# Substitutions in a minibinder against a Bacillaceae OmpA family protein

The target was an OmpA family protein from Bacillaceae, possibly a single domain of it.

Target sequence: MLTTDDEEIKIQLPDEILFDHDKSDLKPDAQDTLNELIQSLETLKEDTVIQINGHTDSTGDDQYNMTLSENRAKAIEAYLRQSEKVNHMQISIHGFGETRPIAPNNTEEGKAKNRRVEIVINPK

Starting binder sequence: MDILKIFFFLEKRFGLDVKEAIDKIKELAKKGKEGEIYFEADDGDTLNFKLEKLDPNDPDDRYEYELTIELNSKKYKNIKVIFKFNVDQ

Predicted structure:
């Protein structure tokens, strides 16, 4: 087993599979991915802590991107809370806009990687 | 935490290979080693396991290892699961 009592798990989901461009309403197809995620989360301990962090690339207005990423994280939280077990877990959300890149914003490949939601389980 | 449970859709596509990959990763971590294991499905989907040692001097990291599991697929695009962990003593 690769686990200890002290571990961090991060799941990075591309925005494109969850949302249409500039939208914060979940796509119908997003349900397949999120239902699989719910099943995984339901295997975790009752005292699990979940953070849902939205991210954008550097295109466009900073404040617009902050709001978009926050609304996207809220939409995912609302969907995950449909599971009774997951709803009892501590869930928090944050929109980071473009301030937390994981790849360079000067290429389309990097921008695509930055456009993501991160789901962090038991953050440090 | 059961790492196999987080692989909600990978086990169906890659099955036994996922379990073998996890077992190999565990052995590498016990030996203080790094490593990478790659799979490709018939339809072009790919699955990669990358075990990296983290910098012990980085004040932001309190973990010894990072395991990155990366799926590239037409349906799901690029999904990553990242585990940061320490090896049991």
């Amino acid at each position: 087993m690769l686990t200890t009592d002290d571990e961090e798990i991060k799941i990075q989901l591309p925005d494109e599979i969850l949302f249409d461009h500039d939208k914060s309403d979940l796509k119908p197809d997003a349900q397949d991915t999120l239902n699989e995620l719910i099943q995984s989360l339901e295997t975790l301990k009752e005292d699990t802590v979940i953070q849902i962090n939205g991210h954008t690339d550097s295109t466009g207005d900073d404040q617009y991107n902050m709001t978009l990423s926050e609304n996207r994280a809220k939409a995912i939280e609302a969907y995950l809370r449909q599971s009774e077990k997951v709803n009892h877990m501590q869930i928090s959300i944050h929109g980071f806009g473009e301030t937390r890149p994981i790849a360079p914003n000067n290429t389309e490949e990097g921008k695509a990687k930055n456009r993501r939601v991160e789901i962090v389980i038991n953050p440090k | 935490m059961d790492i196999l449970k987080i692989f909600f859709f990978l086990e169906k596509r890659f099955g036994l290979d996922v379990k073998e990959a996890i077992d190999k990763i565990k052995e590498l971590a016990k030996k203080g080693k790094e490593g990478e294991i790659y799979f490709e499905a018939d339809d072009g989907d790919t699955l990669n396991f990358k075990l990296e040692k983290l910098d012990p001097n980085d004040p932001d990291d309190r973990y010894e290892y990072e395991l990155t599991i990366e799926l590239n697929s037409k349906k799901y695009k690029n999904i990553k699961v990242i585990f940061k962990f320490n090896v049991d003593q």

All structures and outcomes below were computed, and none was confirmed by experiment.

1. The first design combined I6→T in the binder's first helix with F83→H in its fourth strand. I6 had grazed target I11, S40 and I121, and F83 had rested against target I9. The predicted effect on binding was favorable, and this design became the baseline. T6 formed a backbone hydrogen bond with target S40, while H83 kept the I9 contact and hydrogen-bonded to target E7. A polar ring may suit this partly acidic site, although the two substitutions were not separated.

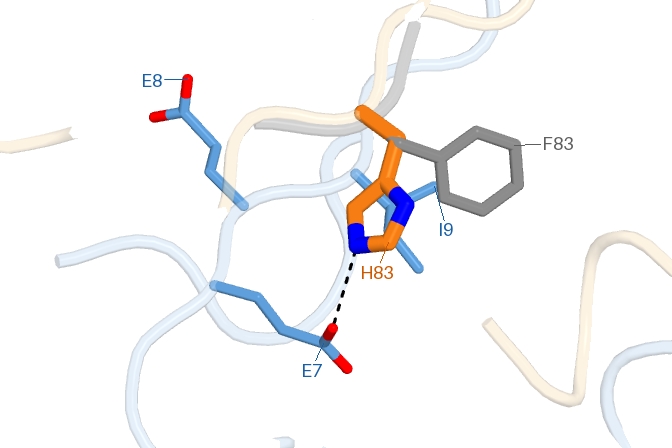
F83→H beside target E7, E8 and I9, with the old side chain in gray, the new one in orange and target residues in blue. The close-ups each come from a single predicted structure, whose polar contacts are dashed; the text goes by what most predictions agree on, which may be fewer bonds.

2. N78→F and K80→D both altered the fourth strand. N78 had lightly touched target Q12 and P14, and K80 had paired with Q12 through the backbone. Modeling suggested that the binder lost much of its affinity, and both were discarded. No reliable pose emerged, so the contacts could not explain the result. Added bulk or negative charge near this acidic target may have disturbed the strand pairing.

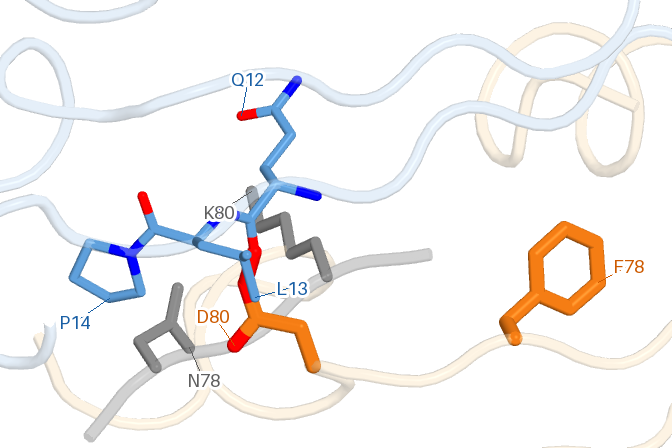
N78→F and K80→D near target Q12, L13 and P14.

3. M1→S replaced a terminal residue that had brushed target E7, and K12→R replaced a helix residue salt-bridged to target E36. Our calculations indicated that the pair was neutral toward complex formation, and the baseline stood. S1 made only faint contacts and R12 preserved the salt bridge, consistent with little change.

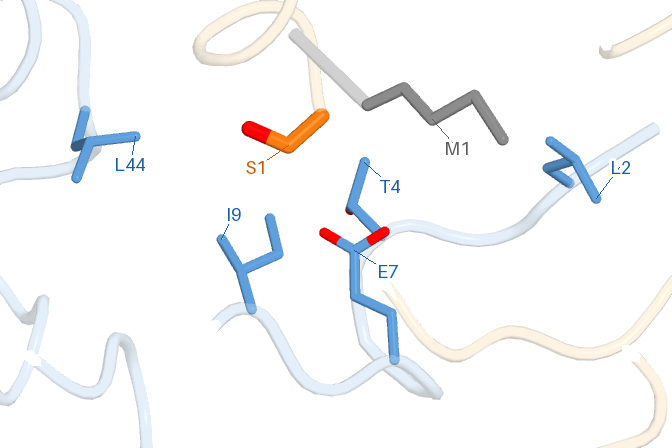
M1→S near target L2, T4, E7, I9 and L44.

4. K30→R in the second helix accompanied K77→P in the loop before the fourth strand. K30 had scarcely reached target M1, whereas K77 had lain against target E16 and I17. The computed effect on binding was unfavorable, and neither was kept. R30 made no stable contact, and P77 retained only I17. Removing a positive charge beside E16 or stiffening the loop may have contributed.

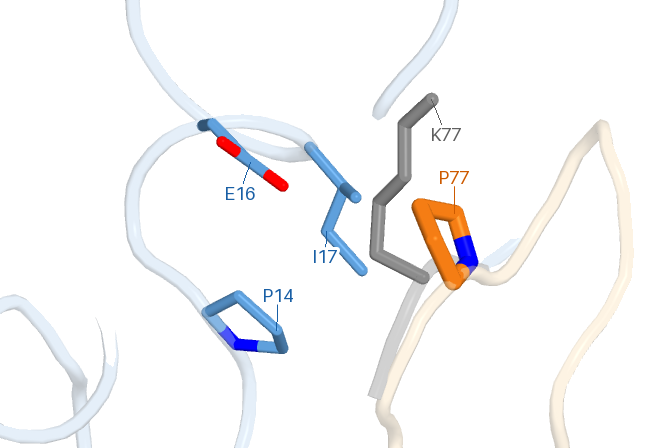
K77→P beside target P14, E16 and I17.

5. F9→I was paired with N78→L. Helix residue F9 had packed against target E36 and formed a backbone hydrogen bond with it, while N78 had skimmed target Q12 and P14. Modeling suggested a large loss of affinity, and the baseline was retained. The pose shifted: I9 lost steady contact, L78 met target I11, and binder K77 and I79 took over the backbone pairing with target Q12 and K10. The salt bridge from binder K12 to target E36 also disappeared. Either substitution could have promoted this slip in strand register.

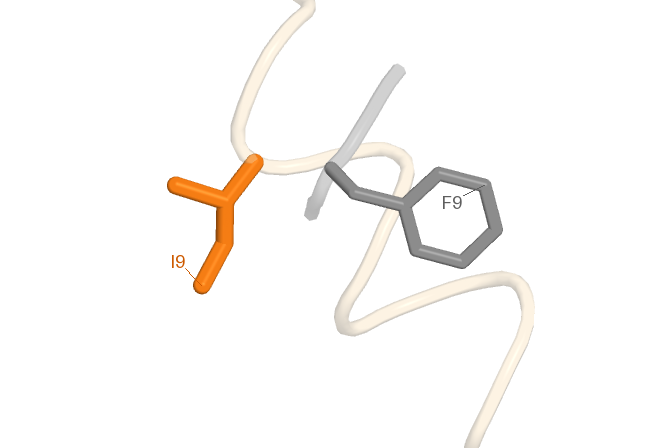
F9→I, with the old binder laid onto the new pose and no target residue close enough to be drawn.

6. M1→S returned alongside R13→L in the first helix. M1 had brushed target E7, and R13 had made no persistent contact. Our calculations indicated that the pair favored complex formation, and it entered the baseline. S1 remained peripheral, but L13 packed against target E36, presumably on its aliphatic portion. Helix contacts also rearranged, with binder K5 replacing T6 as the backbone partner of target S40. Design 3 hinted that M1→S mattered less, but R13→L was never tested alone.

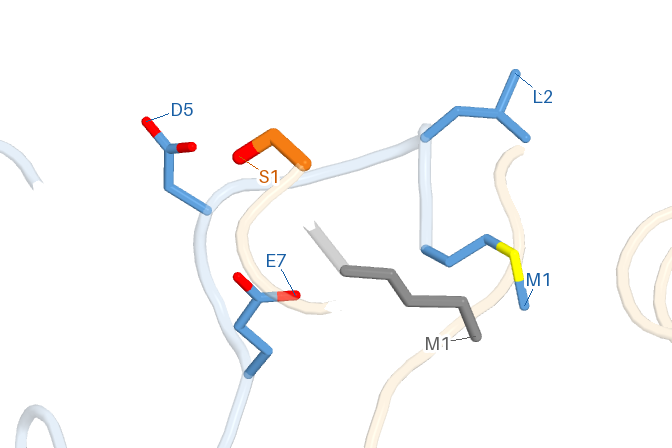
M1→S near target M1, L2, D5 and E7.

7. T6→I restored the starting residue, this time together with K12→R. T6 had touched target I9, and K12 now only grazed target E36 and Q39. The predicted effect on binding was favorable, and both were carried forward. I6 contacted target I9, I11 and L44, a hydrophobic patch suited to a nonpolar side chain. R12 formed a salt bridge with target E36, hydrogen-bonded to its backbone and to S40, and packed against Q39. Either could explain the gain, and the different outcome in design 3 suggested that any benefit of arginine depended on its neighbors.

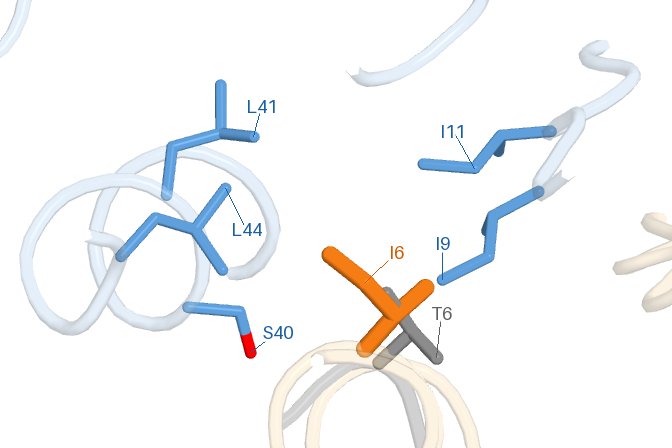
T6→I among target I9, I11, S40, L41 and L44.

8. D2→Q and K5→P altered the start of the first helix. D2 had touched target L44 and made a backbone hydrogen bond with target E7, despite their like charges. K5 had hydrogen-bonded to target S40 and T43 and packed against T43 and L44. Modeling suggested that the binder retained its affinity, and the baseline stood. Q2 removed the charge conflict and reached the backbone of target K45, while P5 lost T43. These effects may have offset each other.

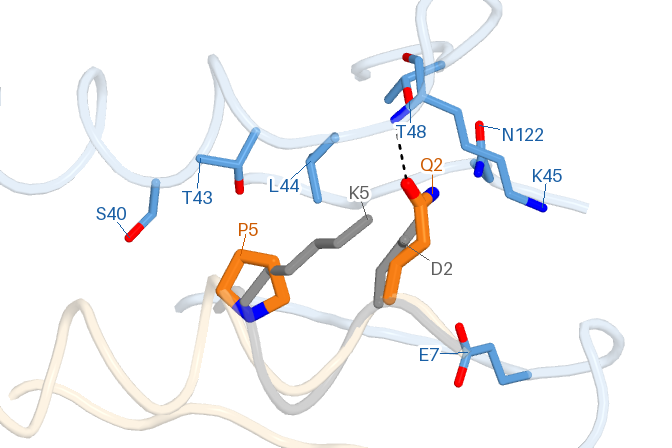
D2→Q and K5→P near target E7, S40, T43, L44 and K45.

9. D2→Q was next combined with Y76→H. D2 had adjoined target E7 and L44, and loop residue Y76 had rested on target D32. Our calculations indicated no appreciable change in complex formation, and neither was adopted. Q2 again reached target K45, and H76 hydrogen-bonded to target T33. These polar contacts may have offered little over hydrogen bonds to water.

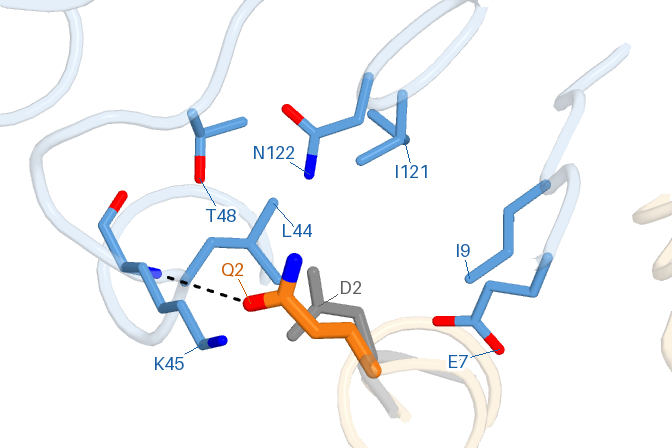
D2→Q near target E7, I9, L44 and K45.

10. K5→P was paired with N78→T. K5 had engaged target S40, T43 and L44, while N78 had barely reached target Q12 and P14. The computed effect on binding was unfavorable, and the pair was dropped. T78 remained marginal, and P5 kept only the backbone bond to S40. Binder D2 also lost target E7 and L44, suggesting a loosened helix end.

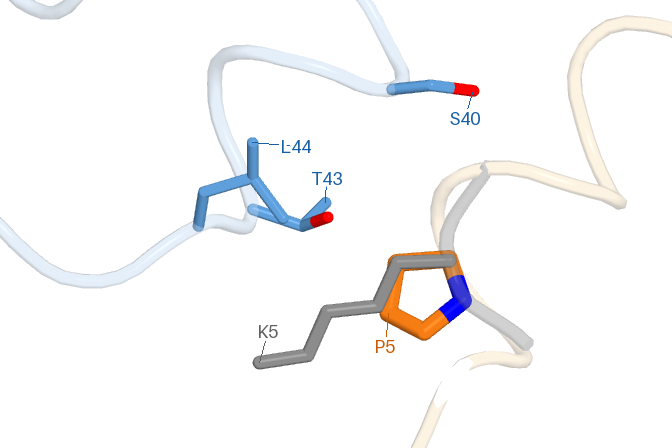
K5→P beside target S40, T43 and L44.

11. K5→P was then tested with R62→K. K5 had lain along target S40, T43 and L44, and loop residue R62 had formed a salt bridge with target D6 near the like-charged K124. Modeling suggested that the binder lost affinity, and the baseline was unchanged. K62 exchanged the salt bridge for a hydrogen bond to the K124 backbone. P5 lost L44, and binder D2 again disengaged. Either site could have contributed, since proline had been tolerated alongside Q2 in design 8.

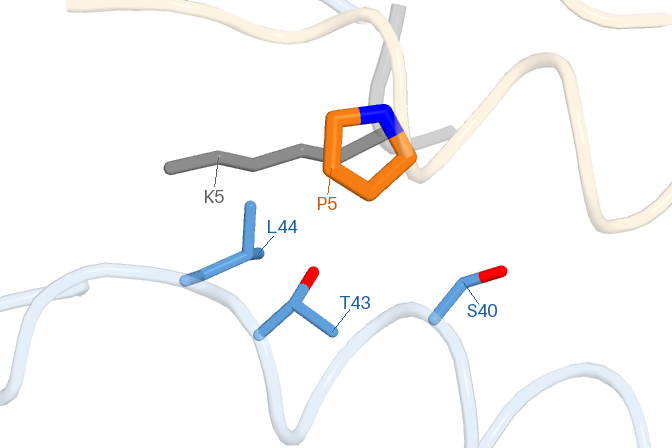
K5→P near target S40, T43 and L44.

12. L13→V and N78→S each shortened a side chain. L13 had packed against target E36, and N78 had skimmed target Q12 and P14. Our calculations indicated that the pair strongly disfavored complex formation, and it was rejected. Both new residues kept similar contacts, although binder D2 and K5 lost backbone bonds to target E7 and S40. Valine's weaker helix preference may have mattered, but the local contacts did not explain so large a decline.

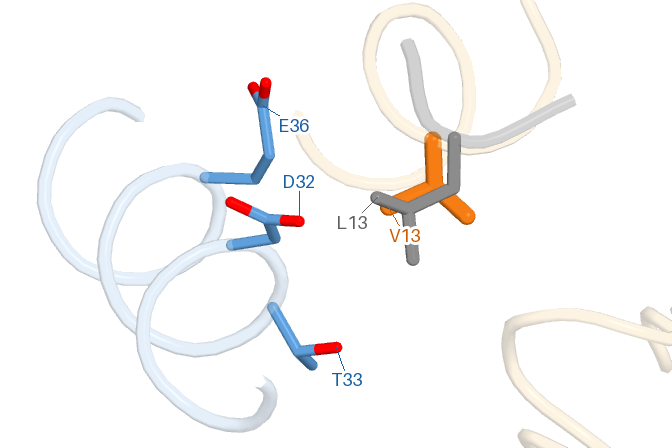
L13→V near target D32, T33 and E36.

13. D2→Q was combined with Q89→N. D2 had contacted target E7 and L44, while the terminal Q89 had no steady partner. The predicted effect on binding was negligible, and the baseline stood. Q2 added its bond to target K45, and N89 stayed free. Relieving the repulsion with E7 apparently gained little.

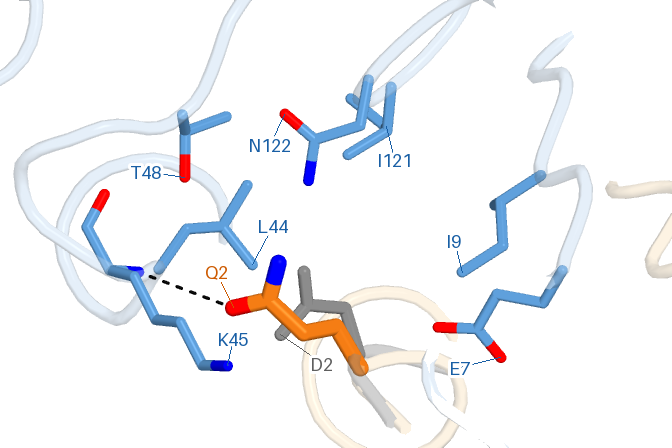
D2→Q beside target E7, L44 and K45.

14. D2→N was paired with K77→R. D2 had adjoined target E7 and L44, and K77 had lain against target E16 and I17. Modeling suggested that the binder retained its affinity, and neither was kept. N2 preserved those contacts without the charge, and R77 added a salt bridge to E16. Solvent exposure may have limited the value of that bridge.

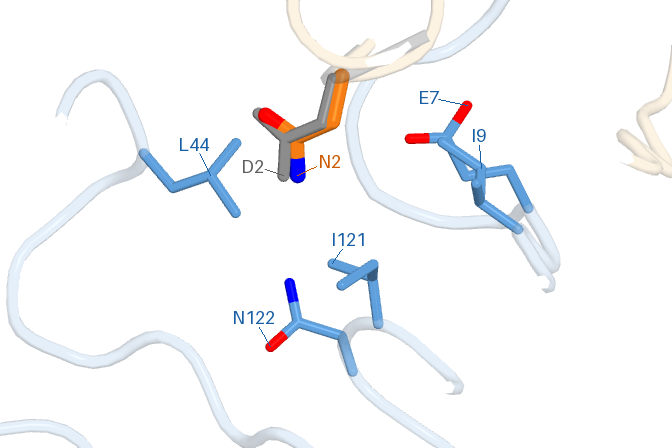
D2→N near target E7, I9 and L44.

15. I82→K in the fourth strand accompanied D88→E in the tail. I82 had paired with target K10 through the backbone, and D88 had grazed target T4. Our calculations indicated that the pair disfavored complex formation, and it was discarded. K82 kept the pairing and E88 gained a backbone bond to target L2, so the contacts did not explain the decline. Lysine may have been repelled by target K10 or supported the strand less well than isoleucine.

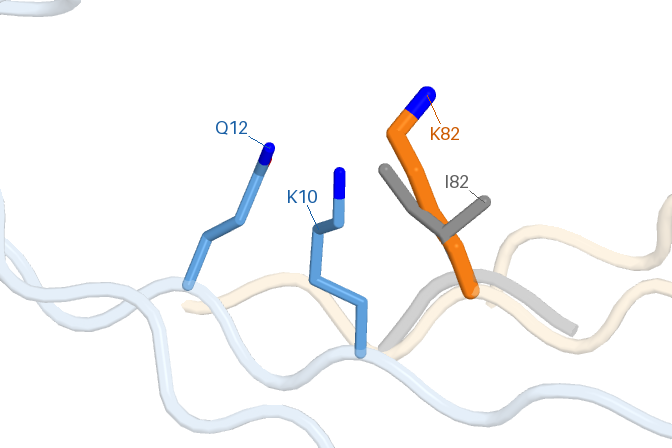
I82→K beside target K10 and Q12.

16. I6→T and R12→Q both altered the first helix. I6 had contacted target I9, I11 and L44, and R12 had engaged target E36, Q39 and S40. The computed effect on binding was strongly unfavorable, and the baseline was retained. T6 touched only I9, while Q12 lay against E36 without the salt bridge or hydrogen bonds. Reduced hydrophobic packing and lost charge pairing were both plausible causes.

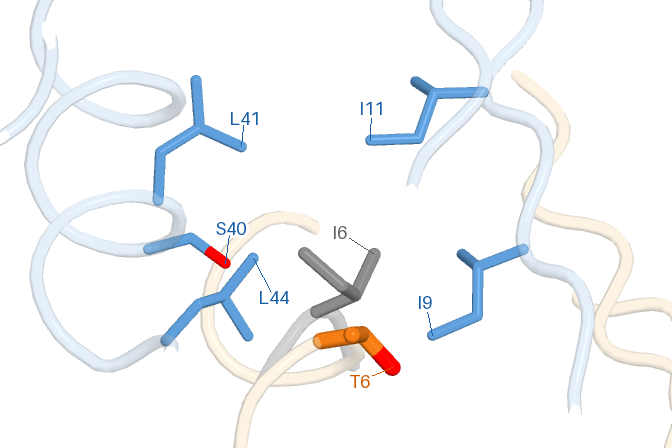
I6→T among target I9, I11, S40, L41 and L44.

17. N78→T was combined with D88→L. N78 had lightly touched target Q12 and P14, and D88 had brushed target T4. Modeling suggested essentially unchanged affinity, and neither was adopted. T78 stayed marginal, while L88 packed against target L2, T3 and T4, and the tail gained backbone pairing with L2 and T4. Contacts between possibly flexible chain ends may have added little, or offset a cost of T78.

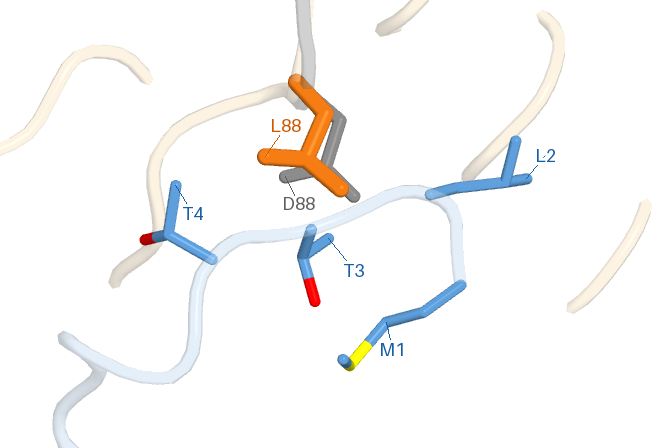
D88→L beside target M1, L2, T3 and T4.

Design 7 was the best overall and was predicted to bind far better than the starting binder, with a confidently modeled interface. It carried M1→S, K12→R, R13→L and F83→H, with position 6 restored to isoleucine.

Final binder sequence: SDILKIFFFLERLFGLDVKEAIDKIKELAKKGKEGEIYFEADDGDTLNFKLEKLDPNDPDDRYEYELTIELNSKKYKNIKVIHKFNVDQ

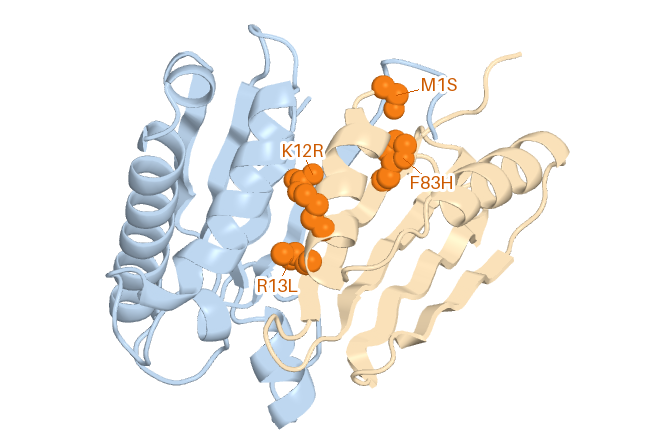
The final complex, with the target in pale blue, the binder in pale orange and side chains that differ from the start as orange spheres.

The predictions favored a binder that paired a strand with the target's strand and laid a helix against the neighboring target helix. Binder K80, I82 and K84 supplied backbone pairing to target Q12, K10 and E8. Nonpolar binder residues I3, I6, F9, I79 and V81 covered the hydrophobic surface of target I9, I11, L13, I17, L37 and L44. Around it, the best model placed binder R12 and L13 at target E36, K5 along target S40 to L44, and H83 at target E7. Positive side chains at binder positions 62, 75 and 77 faced target D6, D32 and E16.

The predictions argued against combining a polar residue at binder position 6 with an uncharged one at 12. Designs with smaller residues at 9 or 13, proline at 77, aspartate at 80 or lysine at 82 also fared worse, as did most with proline at 5 or a replacement for N78. These all came in pairs, so individual responsibility remained uncertain. Designs that removed the charge at binder position 2 or added tail contacts showed no predicted benefit.